# Designing a minibinder against an IS200-like transposase domain

The target is a transposase IS200-like domain-containing protein from a Verrucomicrobiota bacterium, and the sequence here may be just one domain of it. The site spans several strands, their neighbouring loops and a helical stretch. The binder has 76 residues, arranged as two helices joined by a loop.

Target: MYQRFNRRRPAEGVFVCRGQSTIVFVTACSRKRKPVLDNPIFHAALIDSWREASSWLVGFYLIMPDHVHLFCAPSDESHEIETWVTFWKRCLRRRLKTAEQLFQAHSFHHRLRQNESYSEKWNYVRMNPVRAGLVTDPDEWPYQGALNELDW

Starting binder: NEELEKKLEELLKSFRQFLKFAFEYMEELIEVIKDSENPESRESAKELLKEEIKAFIKFTKKYKKEIEEIKKKIKQ

Predicted starting complex, target first:
């Protein structure tokens, strides 16, 4: 029952605090931009790693061959995003049973401004596999989803 | 006709949204290129930016063509 309460609930205080958006758009690139991320084993392990790393909640996400996009918001008083990213990358390596660094050490992130729409930005991002010529319909891309509702 | 005008309005709205978010994402990547202390991150942002520019050009051309085709049908 602990997992259900922590994983499915956005940080209400963070959302309403100070009139600032608490949603952050993160991009994590594979080392040397190797196109090795778009597979079911990686996808499942990534989801499980984000469930374990519960200090931030992941909303929409998209796995491209050589990078991952995700939207996330803090779920507790610890709001150090770089620490959280490092932690789930470590969880992921453990789950994949590899010491190999799959991702670059640093990720990019962009905090959504108050005038930016989370759903509209996701609608743009989810078209990336179409723009890259991987599929003709974004719903055909299997390596995507939503883990938590970030806007209540 | 009424159907064509509705299609044009929807297409123009879609095009404006595409332009807006494409430029915003390119700006985000440019900030990484300018400000990141990590050379690998700067290189990855440059490569993502190149991919975004290629997609931007391709899809802008597609939008313009579709808009012109609908406008022609509305007139004749």
């Amino acid at each position: 029952m602990y997992q259900r309460f922590n994983r499915r609930r956005p940080a209400e205080g963070v959302f309403v605090c100070r009139g600032q958006s608490t949603i952050v758009f993160v991009t994590a690139c594979s080392r040397k931009r190797k196109p090795v991320l778009d597979n079911p084993i990686f996808h499942a392990a990534l989801i499980d790693s984000w469930r374990e790393a519960s200090s931030w909640l992941v909303g929409f996400y998209l796995i491209m061959p050589d990078h991952v996009h995700l939207f996330c918001a803090p779920s507790d008083e610890s709001h150090e995003i770089e620490t959280w990213v490092t932690f789930w990358k470590r969880c992921l390596r453990r789950r994949l049973k590899t010491a190999e660094q799959l991702f670059q050490a640093h990720s990019f992130h962009h905090r959504l401004r108050q005038n930016e729409s989370y759903s509209e930005k996701w609608n743009y991002v989810r078209m990336n596999p179409v723009r890259a010529g991987l599929v003709t319909d974004p719903d055909e891309w299997p390596y995507q989803g939503a883990l938590n509702e970030l806007d209540w | 006709n009424e159907e064509l005008e509705k299609k044009l309005e929807e297409l123009l709205k879609s095009f404006r949204q595409f332009l807006k978010f494409a430029f915003e994402y390119m700006e985000e990547l440019i900030e990484v290129i300018k400000d990141s202390e990590n050379p690998e991150s700067r290189e990855s942002a440059k490569e993502l930016l190149k991919e975004e520019i290629k997609a931007f050009i391709k899809f802008t051309k597609k939008y313009k063509k579709e808009i012109e085709e609908i406008k022609k049908k509305i007139k004749q």

All structures and effects below are computed by a structural model and remain unverified by experiment. Every replacement is in the binder, and each mutant is compared with the template, meaning the best design so far.

## F18A, E28N and S44D

Together, the F18A, E28N and S44D replacements reduce predicted affinity. A18 still touches target Y124, and D44 adds contact with target F108, but N28 trades a salt bridge to target K121 for a backbone hydrogen bond to target H109. The whole binder also shifts, so no single replacement can be blamed.

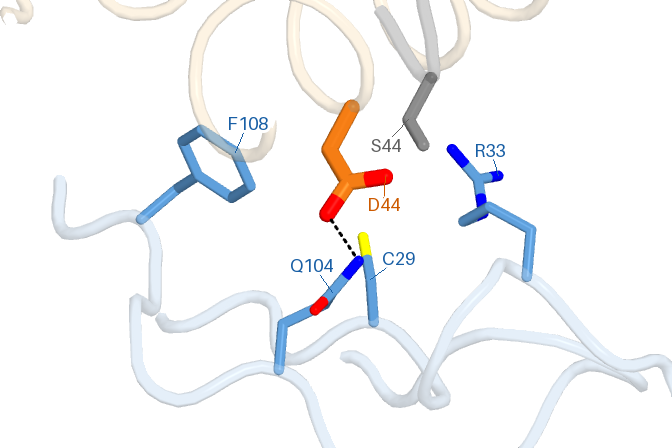
S44D beside target C29, R33, Q104 and F108, with the old side chain gray, the new one orange and target residues blue. Only one of the repeated predictions is pictured each time, with dashes for its possible hydrogen bonds; a bond that most other predictions lack is treated as absent in the text.

## F18Y, L29V and E51D

If F18Y, L29V and E51D are made, binding is likely to be much poorer. The model cannot place this mutant reliably. In the template, binder F18 meets target Y124, L29 meets target F108, and E51 pairs with target R33. Shortening the last two may leave their partners out of reach.

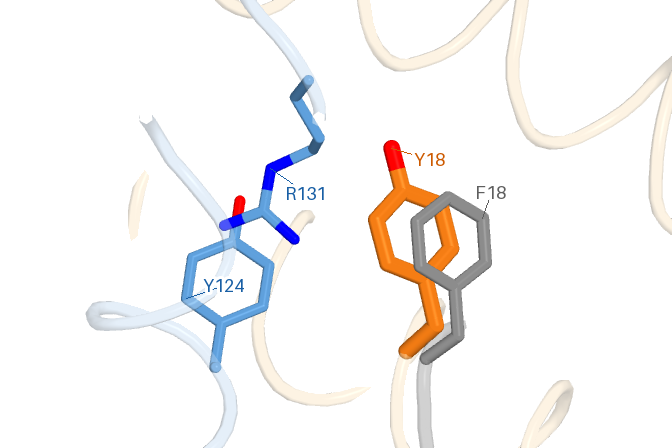
F18Y with target Y124 and R131.

## E51L

Introduce E51L and what you get is a decline in predicted binding. Leucine loses the salt bridge to target R33 and finds no lasting contact instead. Although the glutamate sits near the like-charged target D66, its pairing with arginine apparently outweighs that repulsion.

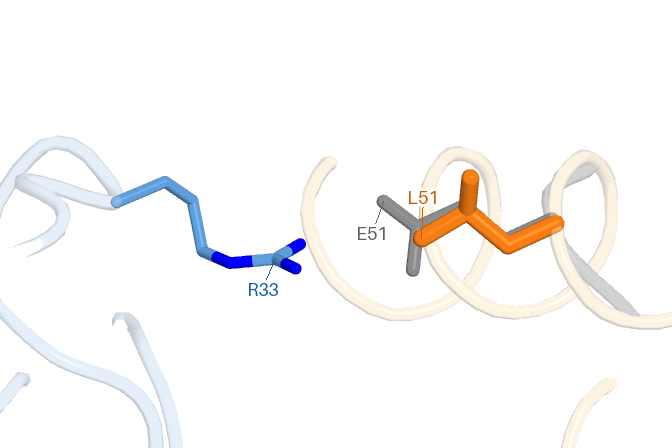
E51L with target R33.

## E28A, E31L and N38D

With E28A, E31L and N38D in place, predicted binding falls sharply. A28 gives up target H110 and K121, L31 makes no steady contact, and D38 still rests on target H106. Binder E24 takes over the K121 salt bridge, while binder Y25 loses target F25. The stripped position 28 is a plausible contributor, though it is not isolated here.

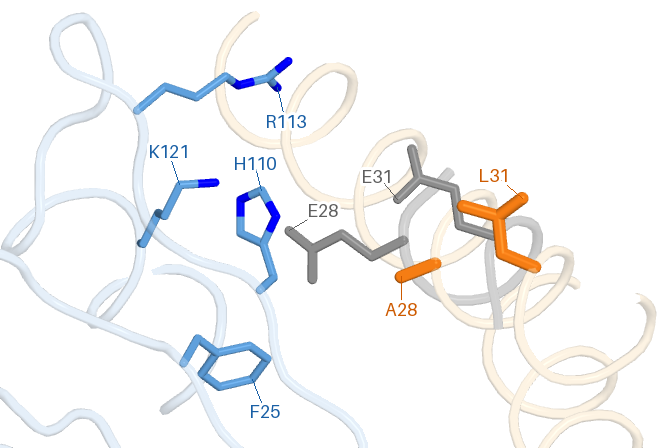
E28A and E31L with target F25, H110, R113 and K121.

## E28Y

The E28Y replacement is predicted to be about neutral for affinity. Tyrosine lies against target F25, F108, H109 and H110, and hydrogen-bonds to target T27 and the F108 backbone. Binder E24 again picks up target K121. The new contacts seem only to compensate for what glutamate provided, and the template keeps E28.

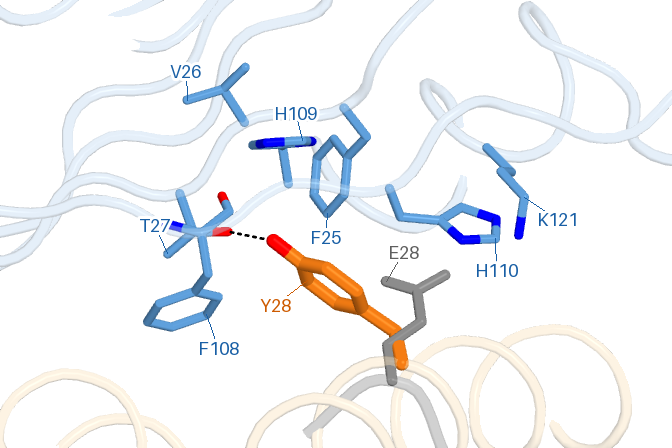
E28Y with target F25, T27, F108, H109, H110 and K121.

## E40G, S44F and L48E

If E40G, S44F and L48E are made, binding is likely to be far poorer. No dependable binding position emerges. Glycine removes a side chain that meets target Q104, phenylalanine may crowd target C29, and glutamate puts a charge where leucine nestles against target R33, H67 and F108. Any of these could matter.

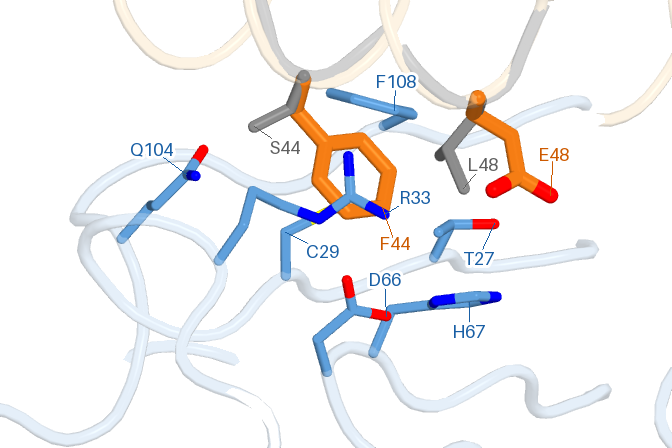
S44F and L48E, laid onto the template's pose, with target C29, R33, D66, H67, Q104 and F108.

## Y25M

Introduce Y25M and the model gives an improvement in binding. Tyrosine contacts target F25, whereas methionine reaches both F25 and target Y124, and binder E52 now also leans on Y124. A flexible, nonpolar chain probably fits between these aromatics better than a rigid ring does. This mutant becomes the template.

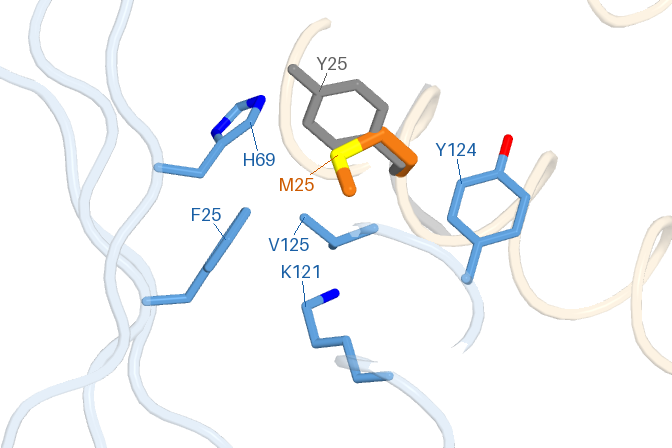
Y25M with target F25, H69, K121, Y124 and V125.

## F21Y, S41N and E47V

With F21Y, S41N and E47V in place, predicted binding rises. Y21 keeps the ring's contacts with target E120, K121 and Y124, reaches target E116, and adds hydrogen bonds to E120 and the target S117 backbone. Its hydroxyl suits this polar edge.

Where serine only grazes the target, N41 hydrogen-bonds to target Q104 and the S107 backbone and rests against H106 and F108. V47 settles onto target R33, which glutamate hardly reaches. Binder K20 also gains a backbone hydrogen bond to target N115, and binder E27 a salt bridge to target R113. The credit cannot be divided, and all three replacements join the template.

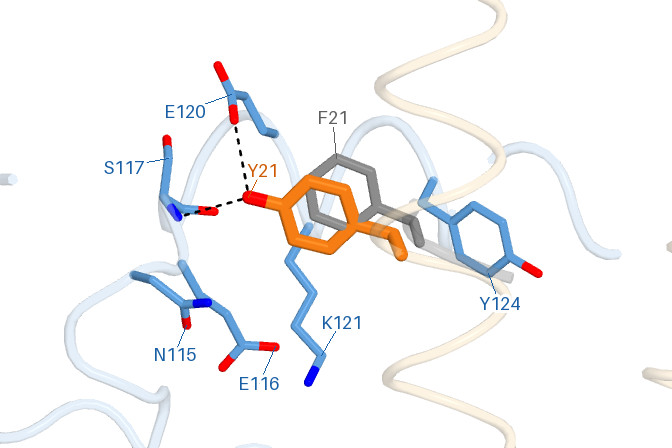
F21Y with target N115, E116, S117, E120, K121 and Y124.

## A22N, E31I and S44M

The A22N, E31I and S44M replacements greatly reduce predicted affinity. N22 gains a hydrogen bond to target Y124, but I31 loses the salt bridge that E31 makes to target R113 in this template. M44 swaps a hydrogen bond to target Q104 for contact with target F108. Binder Q17 and K20 lose hydrogen bonds too, so the cost may be spread out.

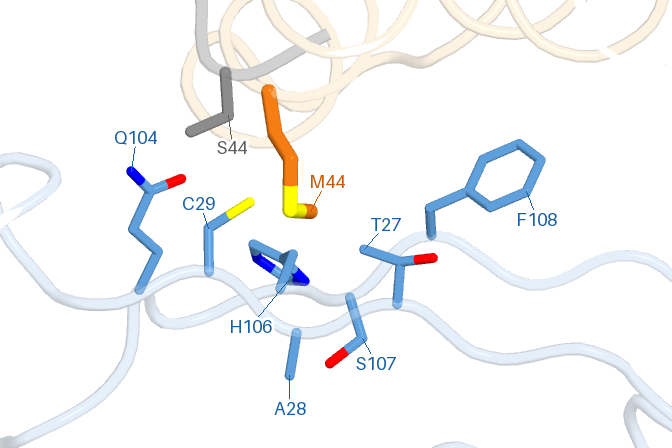
S44M with target T27, C29, Q104, H106 and F108.

## E24K, E28Q and L48G

If E24K, E28Q and L48G are made, expect much poorer binding. The mutant's placement is too uncertain to read contacts from. Lysine could ease repulsion from target E116, but glutamine cannot form the salt bridge to target K121, and glycine removes the side chain lying against target R33 and H67.

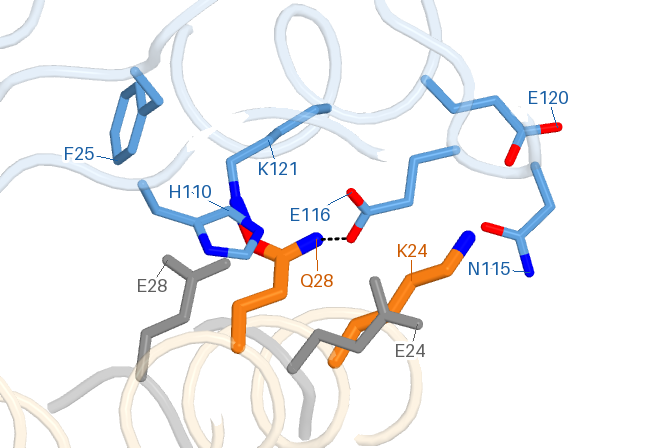
E28Q and E24K with target H110, E116, E120 and K121.

## K20L, A22Y and A55W

Introduce K20L, A22Y and A55W and what you get is a steep decline in predicted binding. The model finds no convincing arrangement. Binder A22 and A55 already touch target Y124 and R131, respectively, so large rings may not fit. Leucine also lacks the lysine group that can hydrogen-bond to the target N115 backbone.

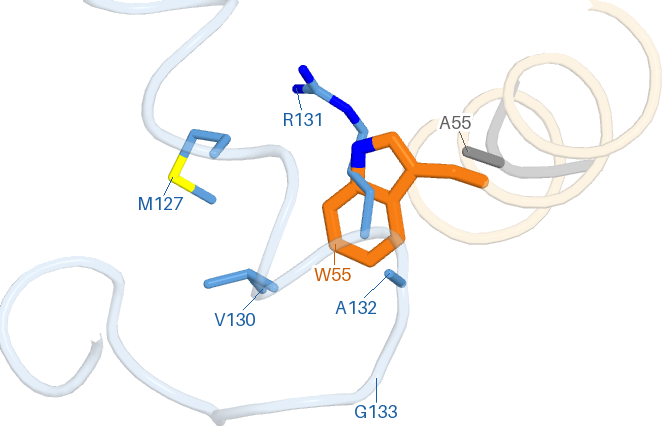
A55W, laid onto the template's pose, with target M127, V130 and R131.

## S44D

With S44D in place, predicted binding stays about level. Aspartate keeps serine's contact with target C29 and its hydrogen bond to target Q104, though binder N41 slips off target H106. Either small polar residue seems to serve, which hints that the earlier F18A, E28N and S44D mutant suffers from its other replacements. The template keeps serine.

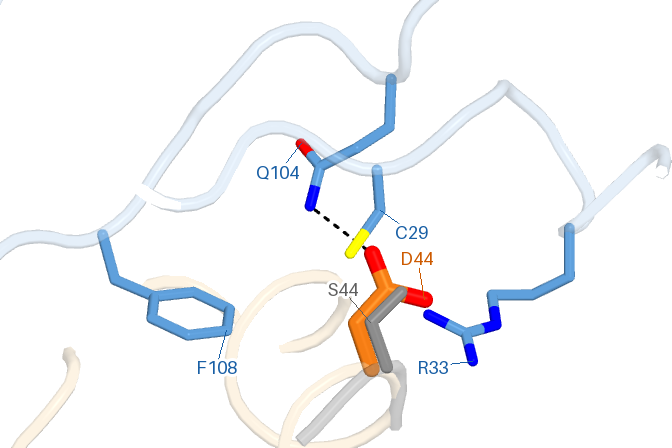
S44D with target C29, R33, Q104 and F108.

## A22E, E24Y and F59M

The A22E, E24Y and F59M replacements sharply reduce predicted affinity. No trustworthy complex is obtained. Glutamate brings size and charge up against target Y124, tyrosine adds bulk beside target E116, and methionine replaces the ring on target V130 and R131. Their separate effects are unknown.

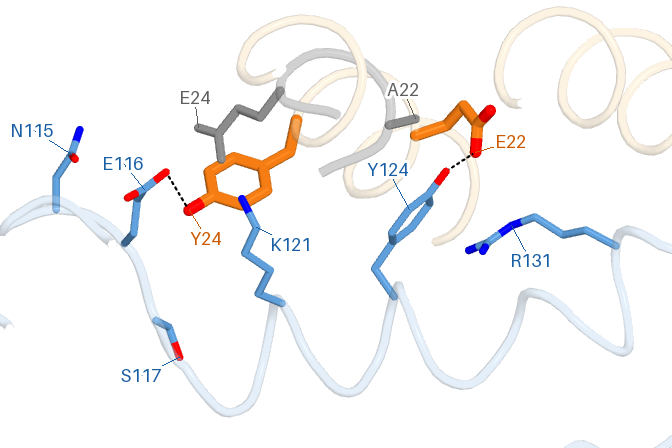
E24Y and A22E with target E116, K121, Y124 and R131.

## F18Y, E28I and E40Q

If F18Y, E28I and E40Q are made, binding is likely to be much poorer. Y18 adds contact with target R131, I28 touches target K121 without a salt bridge, and Q40 moves from target Q104 to H106. The binder shifts, and its Q17 and K20 lose hydrogen bonds to target E120 and N115. New salt bridges from binder K20 and E24 apparently cannot compensate.

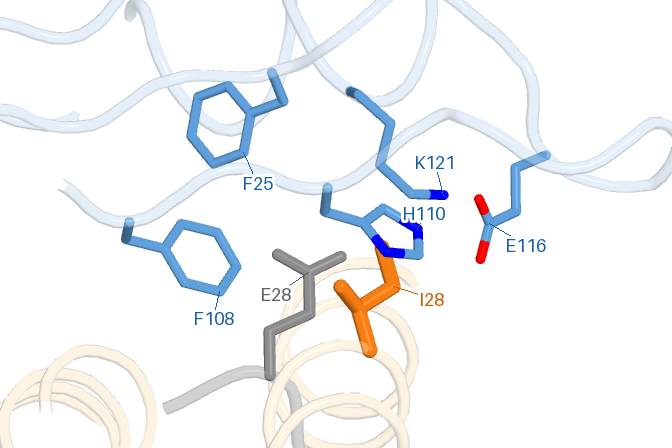
E28I with target F25, F108, H110, E116 and K121.

## F59D

Introduce F59D and the predicted result is a large decline in binding. Aspartate forms a salt bridge with target R131 but gives up the ring's packing against V130 and R131. Binder E27 and E31 also lose their bridges to target R113. Covering the valine and the arginine's nonpolar stem seems worth more than pairing with its charge.

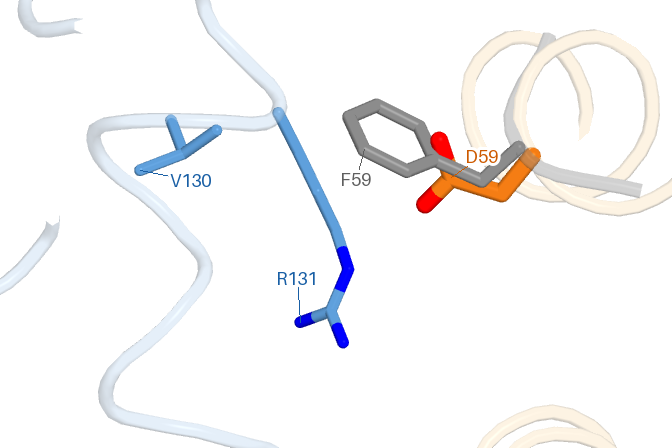
F59D with target V130 and R131.

## E28A

With E28A alone in place, predicted binding falls. Alanine loses the salt bridge to target K121 and only brushes target H110, while binder N41 loses its backbone hydrogen bond to target S107. Since tyrosine is tolerated in the starting design, this position seems to need a side chain that engages the target, though not necessarily a charged one.

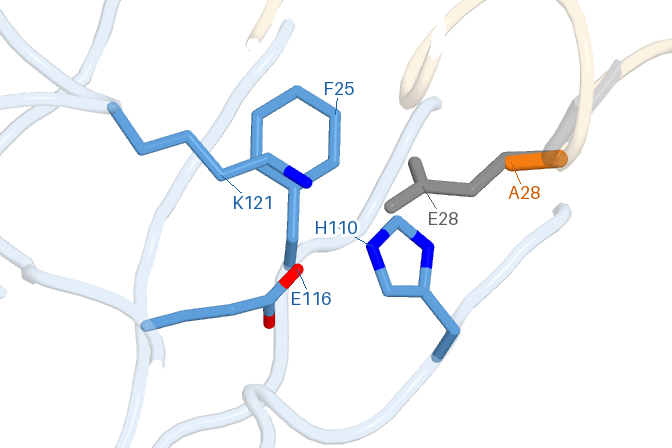
E28A with target F25, H110, E116 and K121.

## L48F

The L48F replacement greatly reduces predicted affinity. Phenylalanine keeps target R33 and H67 and adds target T27, C29 and F108. Its neighbours pay for this: binder L29 loses F108, S44 loses C29, and N41 loses its hydrogen bond to target Q104. The ring is probably too bulky and displaces contacts that already work.

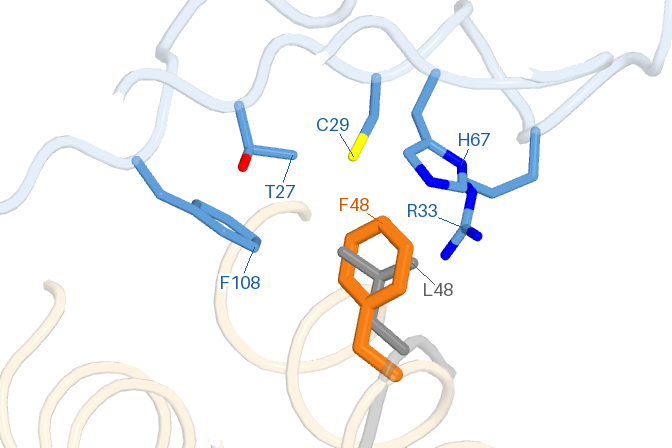
L48F with target T27, C29, R33, H67 and F108.

## A22G

If A22G is made, binding is likely to be comparable. Glycine keeps only a faint contact with target Y124, so alanine's methyl group seems to add little. All the mutants with larger residues here fare badly, but each carries other replacements, so a size limit is only an inference. The template keeps alanine.

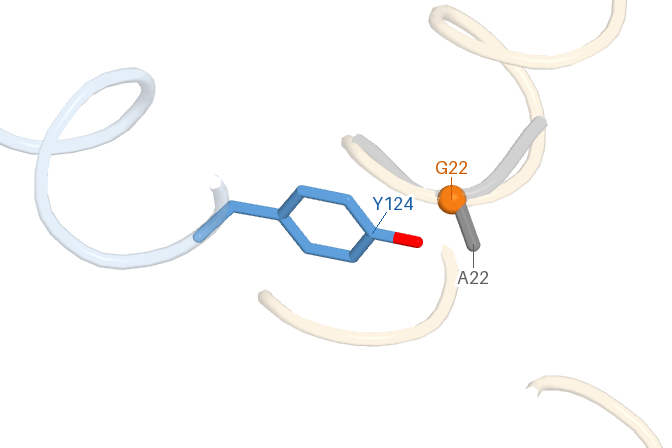
A22G with target Y124.

## Q17L, N41S and F59W

Introduce Q17L, N41S and F59W and the model shows no real shift in binding. L17 still touches target E120 without hydrogen-bonding, S41 loses asparagine's hydrogen bonds, and W59 covers target V130 and R131 as phenylalanine does. Binder S44 regains a backbone hydrogen bond to target R33. Either these changes offset one another or each matters little. The template is unchanged.

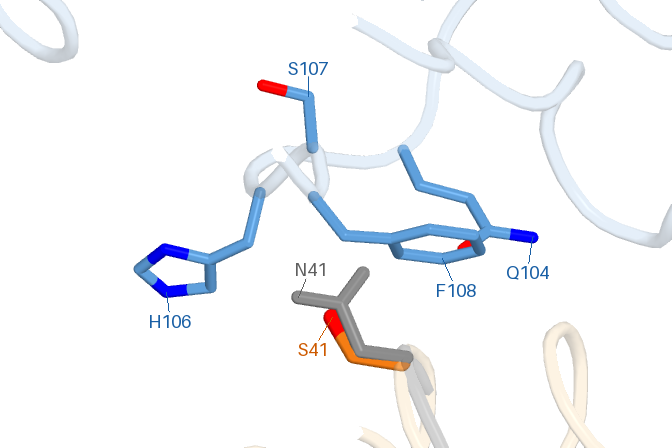
N41S with target Q104, H106, S107 and F108.

## The final design and what the target wants

The best design carries F21Y, Y25M, S41N and E47V. It is predicted to bind better than the starting binder, and its interface is modelled with confidence.

Final binder: NEELEKKLEELLKSFRQFLKYAFEMMEELIEVIKDSENPENRESAKVLLKEEIKAFIKFTKKYKKEIEEIKKKIKQ

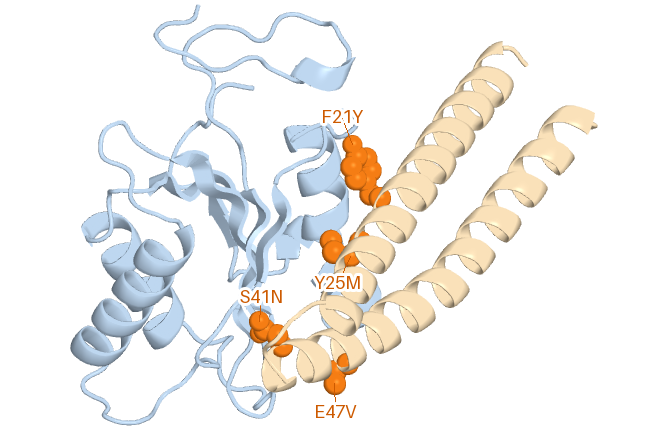
The final complex, with the target pale blue, the binder pale orange and side chains that differ from the start as orange spheres.

On the first helix, the predictions favor surrounding target Y124 with binder F18, Y21, a small residue at 22 and a flexible M25, which also reaches target F25. Binder L29 and V32 cover target F108. Position 28 does best with glutamate for target K121, or with tyrosine's broad contacts, while binder E27 and E31 pair with target R113.

On the second helix, they favor a small polar residue at 44, leucine at 48, glutamate at 51 for target R33, and an aromatic ring at 59 over target V130 and R131. Binder N41 and V47 belong to a favorable combination, but neither is shown to be essential.

The predictions argue against alanine at 28, phenylalanine at 48, leucine at 51 and aspartate at 59, and less directly against bulk at 22, 44 and 55. An extra contact or salt bridge is a poor trade here when it disturbs the packing around it.